Review of a nanobody against a transposase IS200-like domain-containing protein

The starting design was a 112-residue nanobody modelled against a transposase IS200-like domain-containing protein from the Bacteroidota/Chlorobiota group. All structures and outcomes here were computed, and no affinity was measured. Numbering runs sequentially along each chain rather than by an antibody scheme.

Target: MPDINFDYHPQFFTATILNWQKLLIEDDFKDIIIDSLLYLKKEGSIVIYAFVIMPNHLHLIWQIQDGYKRGSIQLRFLKYTAQKMKFRLIDTQDTRLNKFKVNSTDREYQFWERNSLSVDLWTPTVLVQKLDYIHSNPLQDKWQLAELPEQYKYSSANFYETGIDSFGLLTHHSGN

Starting design: EVQLVESGGGLVQAGGSLRLSCVASGISITFAELAWYRQPPGNERDWVATIVLSATKYADSVKGRFTVSRDNAKNTLYLQMNSLEPEDTATYYCWDLDNEIWGQGTLVTVSS

The predicted pose of the binder on its target:
């Protein structure tokens, strides 16, 4: 149980696409999120316990590793993914790019809502309850993206059901 | 079916206080990510506050005056609004992020 005794501050993190636009409905955009998480994992700056990527938002349960600042890692993730989403839209001449233009002194485009929130998960029980909650999101009547949580590709649910980690992102919250 | 129902709006003098309630049904709010938004007359809907688990976040315009909270046993979200200003006049909505469900709204009018 190596993670329980040291710096046990898993975080629940939510990021929402600007104005709830469903930019992430296409797998290419979800893969930008996956690639950024893989980069941070390979860097050793994060351990990822769970995720779900919905058409207009995402949830992570992750732990920023010792030697890294939470704010810095979150900012790098949001900036990097925003840049990649912008370039994808430019490269494909996608008119949806115009929905992300903003009147800001420090940027021309914005892809993430500024109300993103991070919360510490202080106990394994709360972590598991929140993990189960986000794994159920694709089944909600509004979304109906899958019939069972483990059937949704862009979710950690299958890893917890079967042990299969299709993207190579995950660490079991109980320690593997 | 998920539903959100706001209440507690009304007319109040500047400097006064109100507490808004949002009663949820069809979901448990314990693990939900919930927010308050407001729409001033003739304007766009603006984010006010967000709550998930123990964490809260506020728009700069309301920091220190507004407090979001929840009562999990009553499945109810609250917005305590203090030191109200005429610029706080708006229809206030609660919002469930994952279900994308709005309530019907409750009108708050702050007179000078």
């Amino acid at each position: 149980m190596p993670d329980i005794n040291f710096d046990y501050h898993p975080q629940f993190f939510t990021a929402t696409i600007l104005n709830w636009q469903k930019l992430l409905i296409e797998d290419d955009f979800k893969d930008i999120i996956i690639d950024s998480l893989l980069y941070l994992k390979k860097e050793g700056s994060i351990v990822i316990y769970a995720f779900v990527i919905m058409p207009n938002h995402l949830h992570l349960i992750w732990q920023i590793q010792d030697g890294y600042k939470r704010g810095s890692i979150q900012l790098r993730f949001l900036k990097y993914t925003a840049q990649k989403m912008k370039f994808r839209l430019i490269d494909t001449q996608d008119t949806r790019l115009n929905k992300f233009k903003v009147n800001s002194t420090d940027r021309e485009y914005q892809f993430w809502e500024r109300n993103s929130l991070s919360v510490d998960l202080w106990t394994p029980t709360v972590l598991v309850q929140k993990l189960d909650y986000i794994h159920s999101n694709p089944l909600q009547d509004k979304w109906q993206l899958a019939e069972l949580p483990e059937q949704y590709k862009y979710s950690s649910a299958n890893f917890y059901e079967t042990g299969i980690d299709s993207f190579g992102l995950l660490t079991h919250h109980s320690g593997n | 079916e998920v539903q959100l129902v706001e209440s507690g709006g009304g007319l109040v003098q500047a400097g006064g206080s109100l507490r808004l309630s949002c009663v949820a049904s069809g979901i448990s709010i314990t693990f939900a990510e919930l927010a308050w938004y407001r729409q001033p007359p003739g304007n766009e809907r603006d984010w006010v506050a967000t709550i998930v688990l123990s964490a809260t976040k506020y728009a700069d315009s309301v920091k220190g005056r507004f407090t979001v909270s929840r009562d999990n046993a009553k499945n109810t979200l609250y917005l305590q609004m203090n030191s109200l200003e005429p610029e706080d006049t708006a229809t206030y909505y609660c919002w469930d992020l994952d279900n994308e469900i709005w309530g019907q709204g409750t009108l708050v009018t702050v007179s000078s």

The binder's CDR1 set F31 against Q129, K130 and Y133 on a target helix, and E33 against T14 on a strand. CDR2 covered the target's F12, L117 and V119. In CDR3, D98 hydrogen-bonded to the target's H57, H59 and N137, and E100 formed a salt bridge with its K142. The binder's Y37, W95 and W102 gathered around the target's W20. This design was the first lead, and each mutant was made from the current lead and compared with it.

1. The predicted outcome of A32E was a loss of binding. A32 in CDR1 had only grazed the target's Y133, and with the longer, charged glutamate the model could not place the binder reliably. That left no new contacts to explain the loss, and the change was not kept.

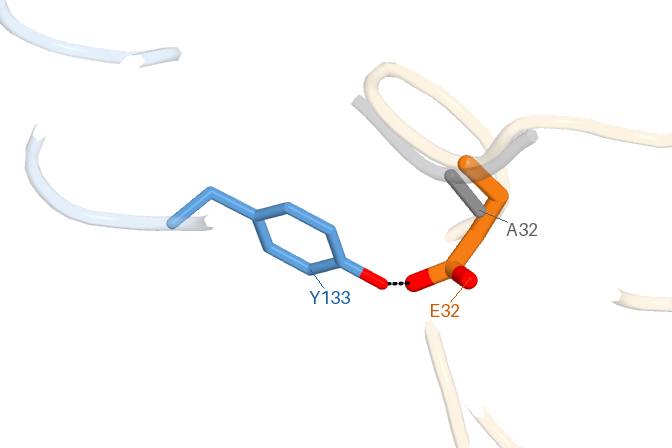
A32E beside the target's Y133, with the old side chain gray, the new one orange and target residues blue, as in all the close-ups. The close-ups each come from a single predicted structure, whose polar contacts are dashed; the text counts only contacts that most of the models share.

2. With the current lead as the baseline, F31A raised predicted affinity. The phenylalanine had lain against the target's Q129, K130 and Y133. Alanine kept only the contact with Y133 and the backbone hydrogen bond to K130, and the binder's Y37 lost its bond to the target's N115. A gain despite less contact suggested that the rigid ring had fitted the helix poorly. This mutant became the current lead.

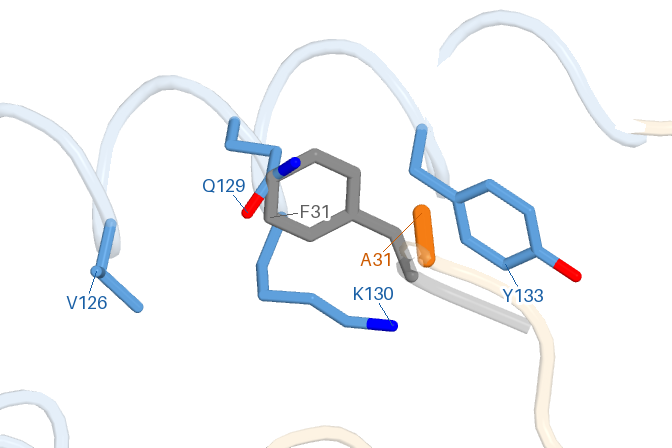
F31A with the target's V126, Q129, K130 and Y133.

3. A32K+E33D+L53I was tried next, and binding dropped, per model. In CDR1, K32 rested on the target's Y133, while D33 kept the hydrogen bond to T14 and added contact with F12 and a salt bridge to K130. In CDR2, I53 still met the target's V119 and K130 but no longer reached V126, and the binder's D98 lost its bond to the target's N137. These losses may have outweighed the new salt bridge, though no single change could be blamed. The lead stayed.

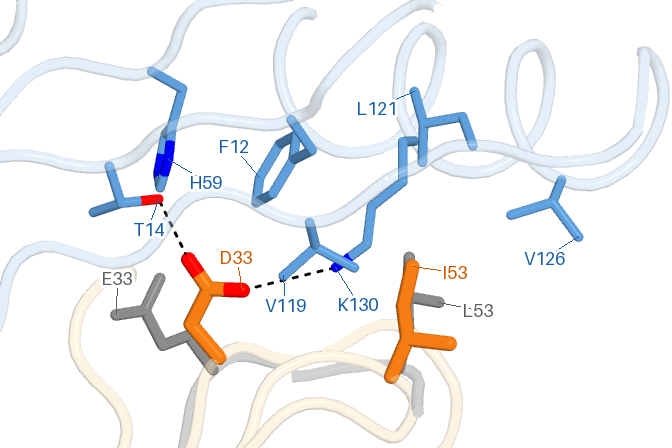
E33D+L53I with the target's F12, T14, H59, V119, V126 and K130.

4. W95F probably impaired binding, going by the prediction. W95 in CDR3 had leaned on the target's W20, and the phenylalanine mutant had no dependable pose. The smaller ring may have offered too little surface to that tryptophan, so W95 was retained.

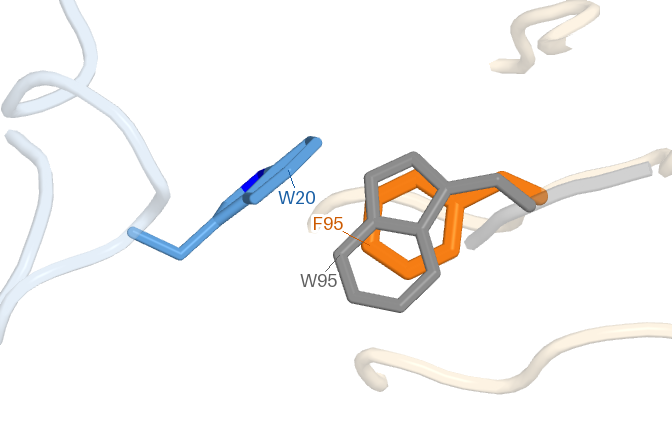
W95F beside the target's W20.

5. In mutant A31L, predicted binding was greatly enhanced. Leucine kept alanine's contact with the target's Y133 and its backbone bond to K130, and restored side-chain contact with Q129 and K130. Elsewhere, the binder's L97 gained contact with the target's T14, while D98 let go of Y133. Phenylalanine had touched the same helix residues, so the advantage presumably lay in shape, with a smaller, more flexible hydrophobic group settling better against them. This became the current lead.

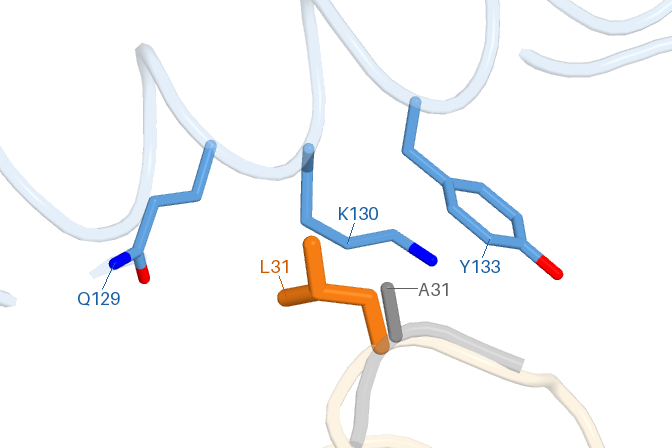
A31L with the target's Q129, K130 and Y133.

6. Predicted binding after S54D was about the same. S54 in CDR2 had brushed the target's V119, and aspartate hydrogen-bonded to W122 instead. A bond at the edge of an interface often does little more than replace one to water, which may have been the case here. The change was not adopted.

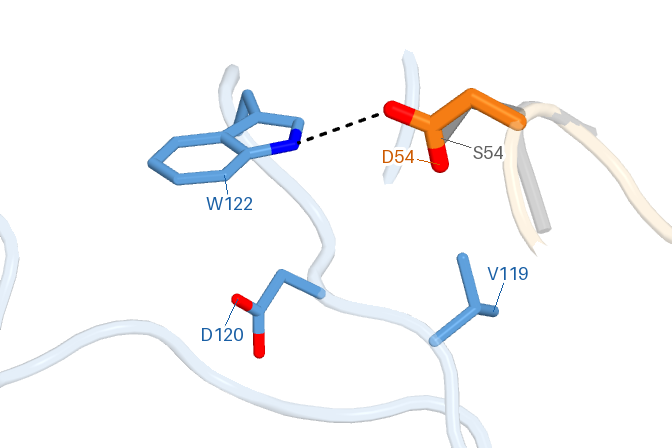
S54D with the target's V119, D120 and W122.

7. The outcome of N99K was no real change in predicted binding. N99 in CDR3 had hydrogen-bonded to the target's Q140, whereas lysine only skimmed Q140 and K142. Next door, the binder's D98 regained contact with the target's Y133. The bond to Q140 appeared dispensable, and the lead was unchanged.

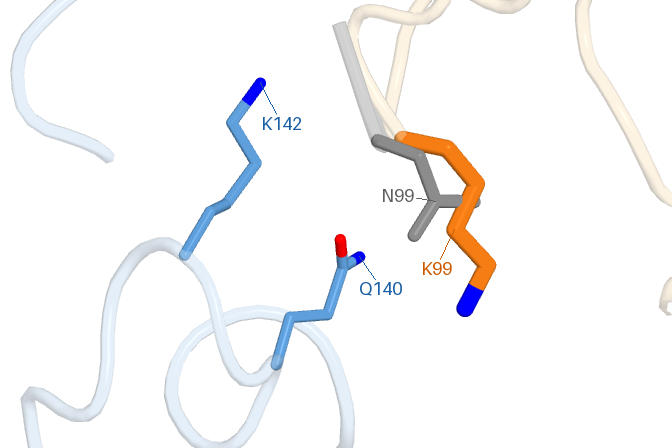
N99K with the target's Q140 and K142.

8. Against the current lead, L31G sharply lowered predicted affinity. Glycine kept the backbone bond to the target's K130 but had no side chain to lay against Q129, K130 and Y133. The binder's D98 also traded its bond to the target's N137 for one to Y133. The backbone bond alone seemed insufficient, and glycine may have loosened CDR1 as well. L31 stayed.

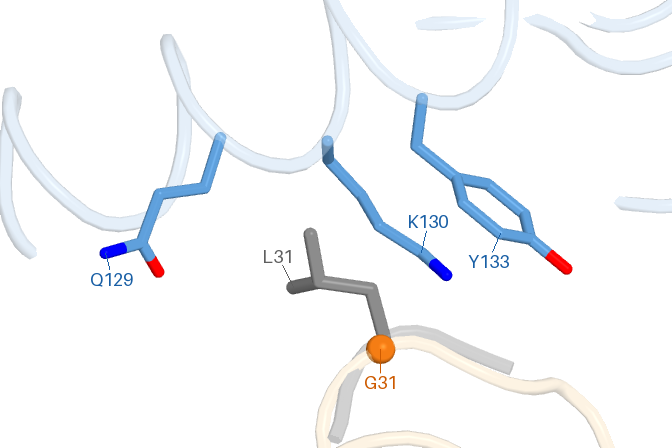
L31G with the target's Q129, K130 and Y133.

9. When D98Q was tried, modelled binding dropped steeply. The aspartate in CDR3 had hydrogen-bonded to the target's H57, H59 and N137. Glutamine, longer and neutral, left the histidines, bonding to Y133 and merely resting against N137. The binder's E33 picked up a bond to the target's H59, but L31, T50 and L97 each lost contact with part of the target. The polar site appeared to need a short carboxylate, and D98 was kept.

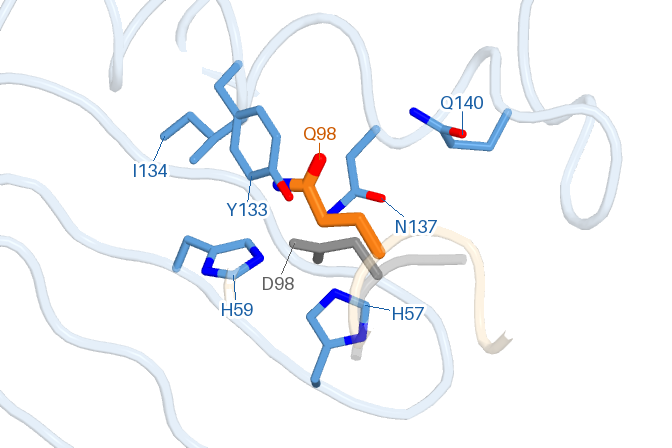
D98Q with the target's H57, H59, Y133, N137 and Q140.

10. T50I+L97I+D98F probably impaired binding, and by a wide predicted margin. I50 in CDR2 made only glancing contact with the target's L117, on which threonine had sat, and I97 kept the target's H57 but lost T14. F98 lay against Y133, N137 and Q140 with a backbone bond to N137, leaving the histidines unbonded. The binder's L31 also lost side-chain contact with the target's K130 and Y133. Removing the aspartate was a plausible cause, but the changes were not separated, and none was kept.

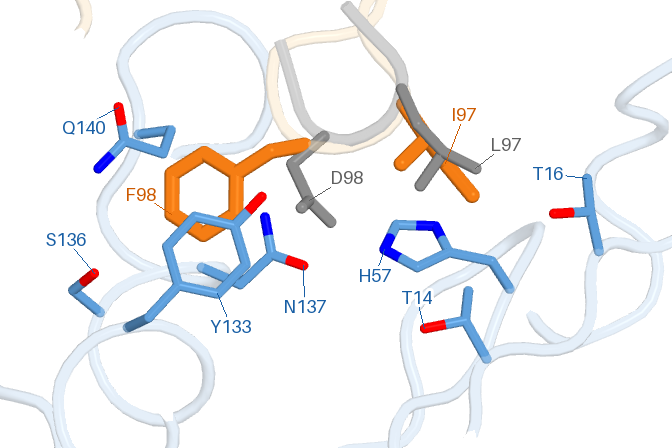
L97I+D98F with the target's T14, H57, Y133, N137 and Q140.

11. For mutant L31Y+A55S+L97V, predicted binding was greatly diminished. In the lead, L31 had met the target's helix, A55 its L117 and V119, and L97 its T14 and H57. The mutant could not be positioned with confidence. An aromatic ring at 31, a hydroxyl facing hydrophobic residues at 55 and a shorter reach at 97 were all possible causes. The lead stood.

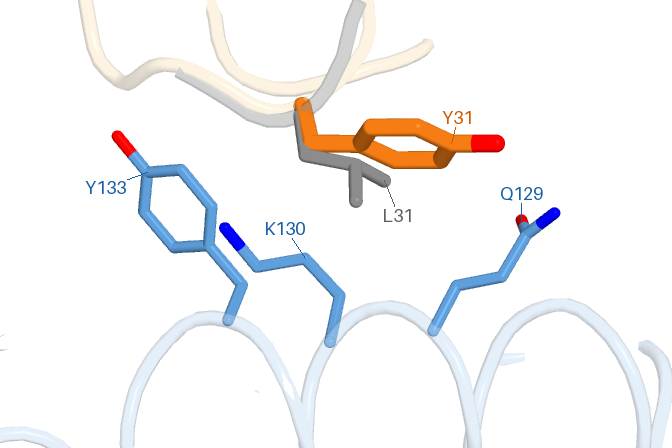
L31Y, laid onto the earlier design's pose, with the target's Q129, K130 and Y133.

12. Binding after A32E+S54D+N99K was predicted to be stronger. E32 hydrogen-bonded to the target's Y133 and pressed against it, where alanine had hardly reached. D54 lightly touched the target's V119, D120 and W122, and K99 gave up the bond to Q140 for faint contacts. The binder's D98 added a bond to Y133, while V52 lost contact with the target's F12. S54D and N99K had each been neutral alone, and A32E had hurt when its neighbor was F31. L31 may have let the glutamate fit, but A32E was never tested alone beside it, so the gain belonged to the combination. All three changes entered the current lead.

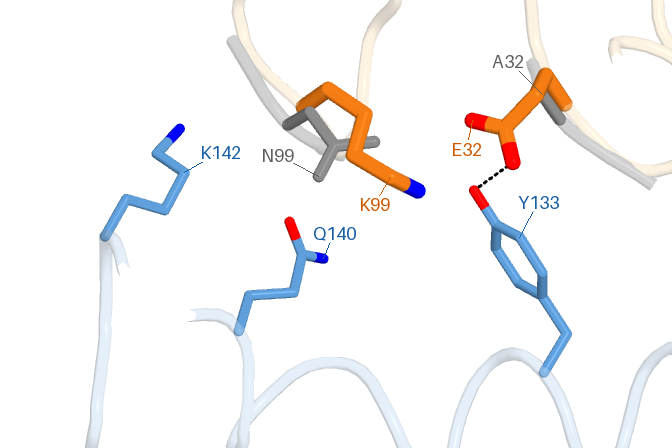
A32E+N99K with the target's Y133, Q140 and K142.

13. The computed outcome of E33Q was essentially no change in binding. Glutamine in CDR1 touched and hydrogen-bonded to the target's T14 just as glutamate had, suggesting that this contact did not need a charge. The lead kept E33.

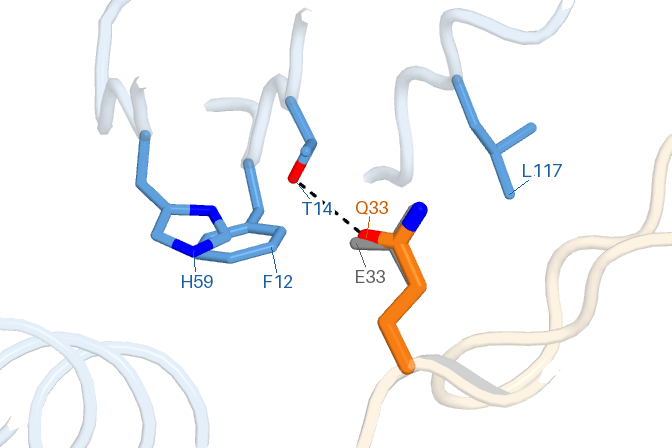
E33Q with the target's F12, T14, H59 and L117.

14. Relative to the current lead, D98N lowered predicted affinity by a large margin. Asparagine preserved the hydrogen bonds to the target's H57, H59, Y133 and N137, although it sat less snugly against H59 and the binder's L97 lost contact with the target's T14. Such small shifts hardly explained the loss. The likelier reason was the missing negative charge, since a carboxylate makes stronger bonds to histidines, especially if they are protonated. D98 remained.

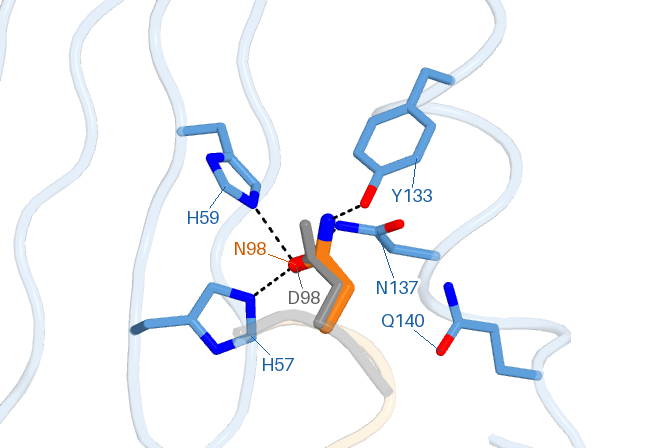
D98N with the target's H57, H59, Y133, N137 and Q140.

15. D54R was tried, and binding fell heavily, per model. D54 had been in light contact with the target's V119, D120 and W122, and the arginine mutant gave no trustworthy pose, despite the prospect of pairing with D120. Serine and aspartate had both been tolerated, so bulk or positive charge may have been the problem. The change was dropped.

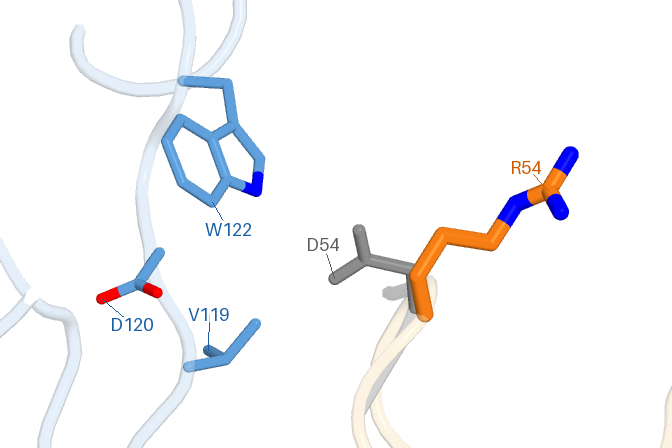
D54R, laid onto the earlier design's pose, with the target's V119, D120 and W122.

16. D98V probably impaired binding, with a large predicted loss. Valine stayed against the target's Y133 and N137 and made a backbone bond to W143, but its side chain could offer none of the aspartate's hydrogen bonds. The binder's E33 and V52 gained contact with the target's F12, while T50 lost L117. Nonpolar contact apparently could not replace the charged network, and the lead held.

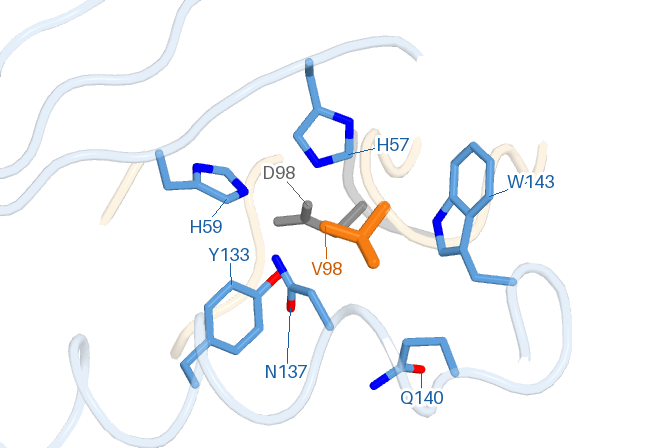
D98V with the target's H57, H59, Y133, N137, Q140 and W143.

17. Mutant L31S+A55K+D98S showed greatly diminished binding in the prediction, and its placement was uncertain. It removed the leucine from the target's helix, put a long charged residue where alanine had met the target's L117 and V119, and took the carboxylate from H57 and H59. Earlier mutants made positions 31 and 98 suspects, but the effects could not be apportioned. Nothing was carried forward.

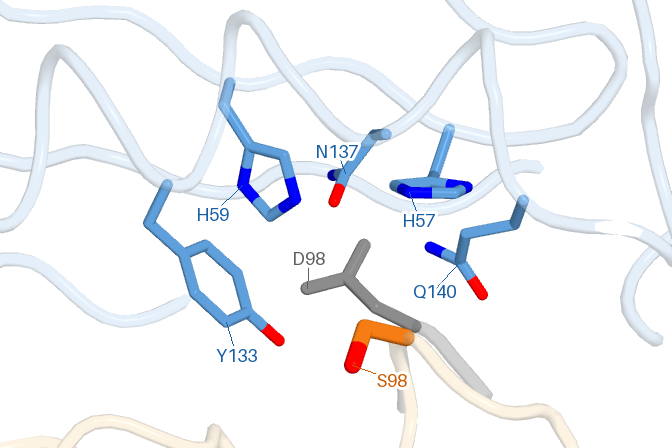
D98S, laid onto the earlier design's pose, with the target's H57, H59, Y133, N137 and Q140.

18. Modelled binding after E32P+V52P+D54N was much weaker, and no reliable pose emerged. In the lead, E32 had bonded to the target's Y133, V52 had covered its L117 and V119, and D54 had sat at the rim. Proline restricts the backbone and may have distorted CDR1 or CDR2, though no change was isolated. The lead was retained.

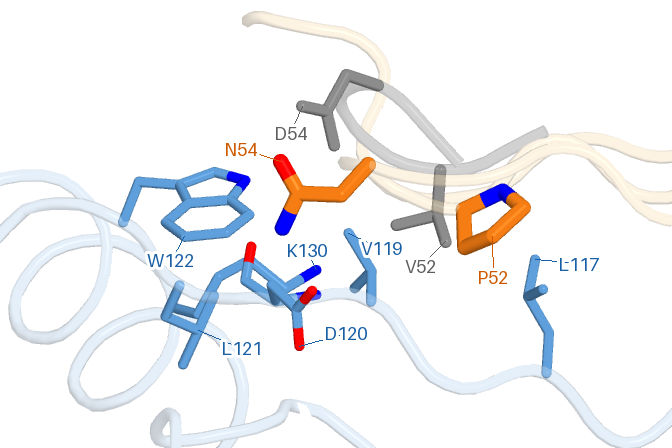
V52P+D54N, laid onto the earlier design's pose, with the target's L117, V119, D120, W122 and K130.

The best design overall was mutant 12, which differed from the start by F31L+A32E+S54D+N99K. It was predicted to bind far better than the starting design, and its interface was modelled with confidence.

Final design: EVQLVESGGGLVQAGGSLRLSCVASGISITLEELAWYRQPPGNERDWVATIVLDATKYADSVKGRFTVSRDNAKNTLYLQMNSLEPEDTATYYCWDLDKEIWGQGTLVTVSS

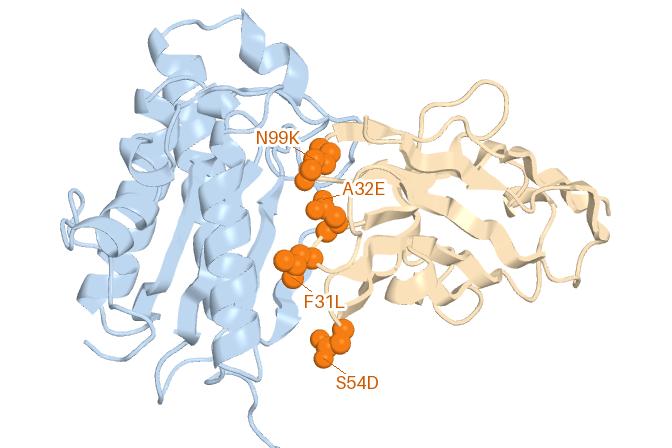
The whole final complex, with the target pale blue, the binder pale orange and the side chains that differ from the start as orange spheres.

The predictions favored two binder positions above all. Position 98 called for aspartate, short and negatively charged, among the target's H57, H59, Y133 and N137, where even asparagine fell far short. Position 31 called for a medium-sized aliphatic side chain against the target's Q129, K130 and Y133, with leucine ahead of alanine, phenylalanine and glycine. Tryptophan was preferred to phenylalanine at 95, facing the target's W20. Glutamate at 32, bonded to the target's Y133, was favored only in company with L31, D54 and K99.

Binder position 33 accepted glutamate or glutamine, 54 serine or aspartate, and 99 asparagine or lysine. The best design also kept V52, L53 and A55 over the target's L117 and V119, L97 against T14 and H57, K57 bonded to the backbone of R114 and S116, and E100 paired with K142, though none of these was tested alone. The predictions argued against removing the charge at 98, using glycine or an aromatic ring at 31, placing arginine at 54 and, less certainly, putting proline at 32 or 52.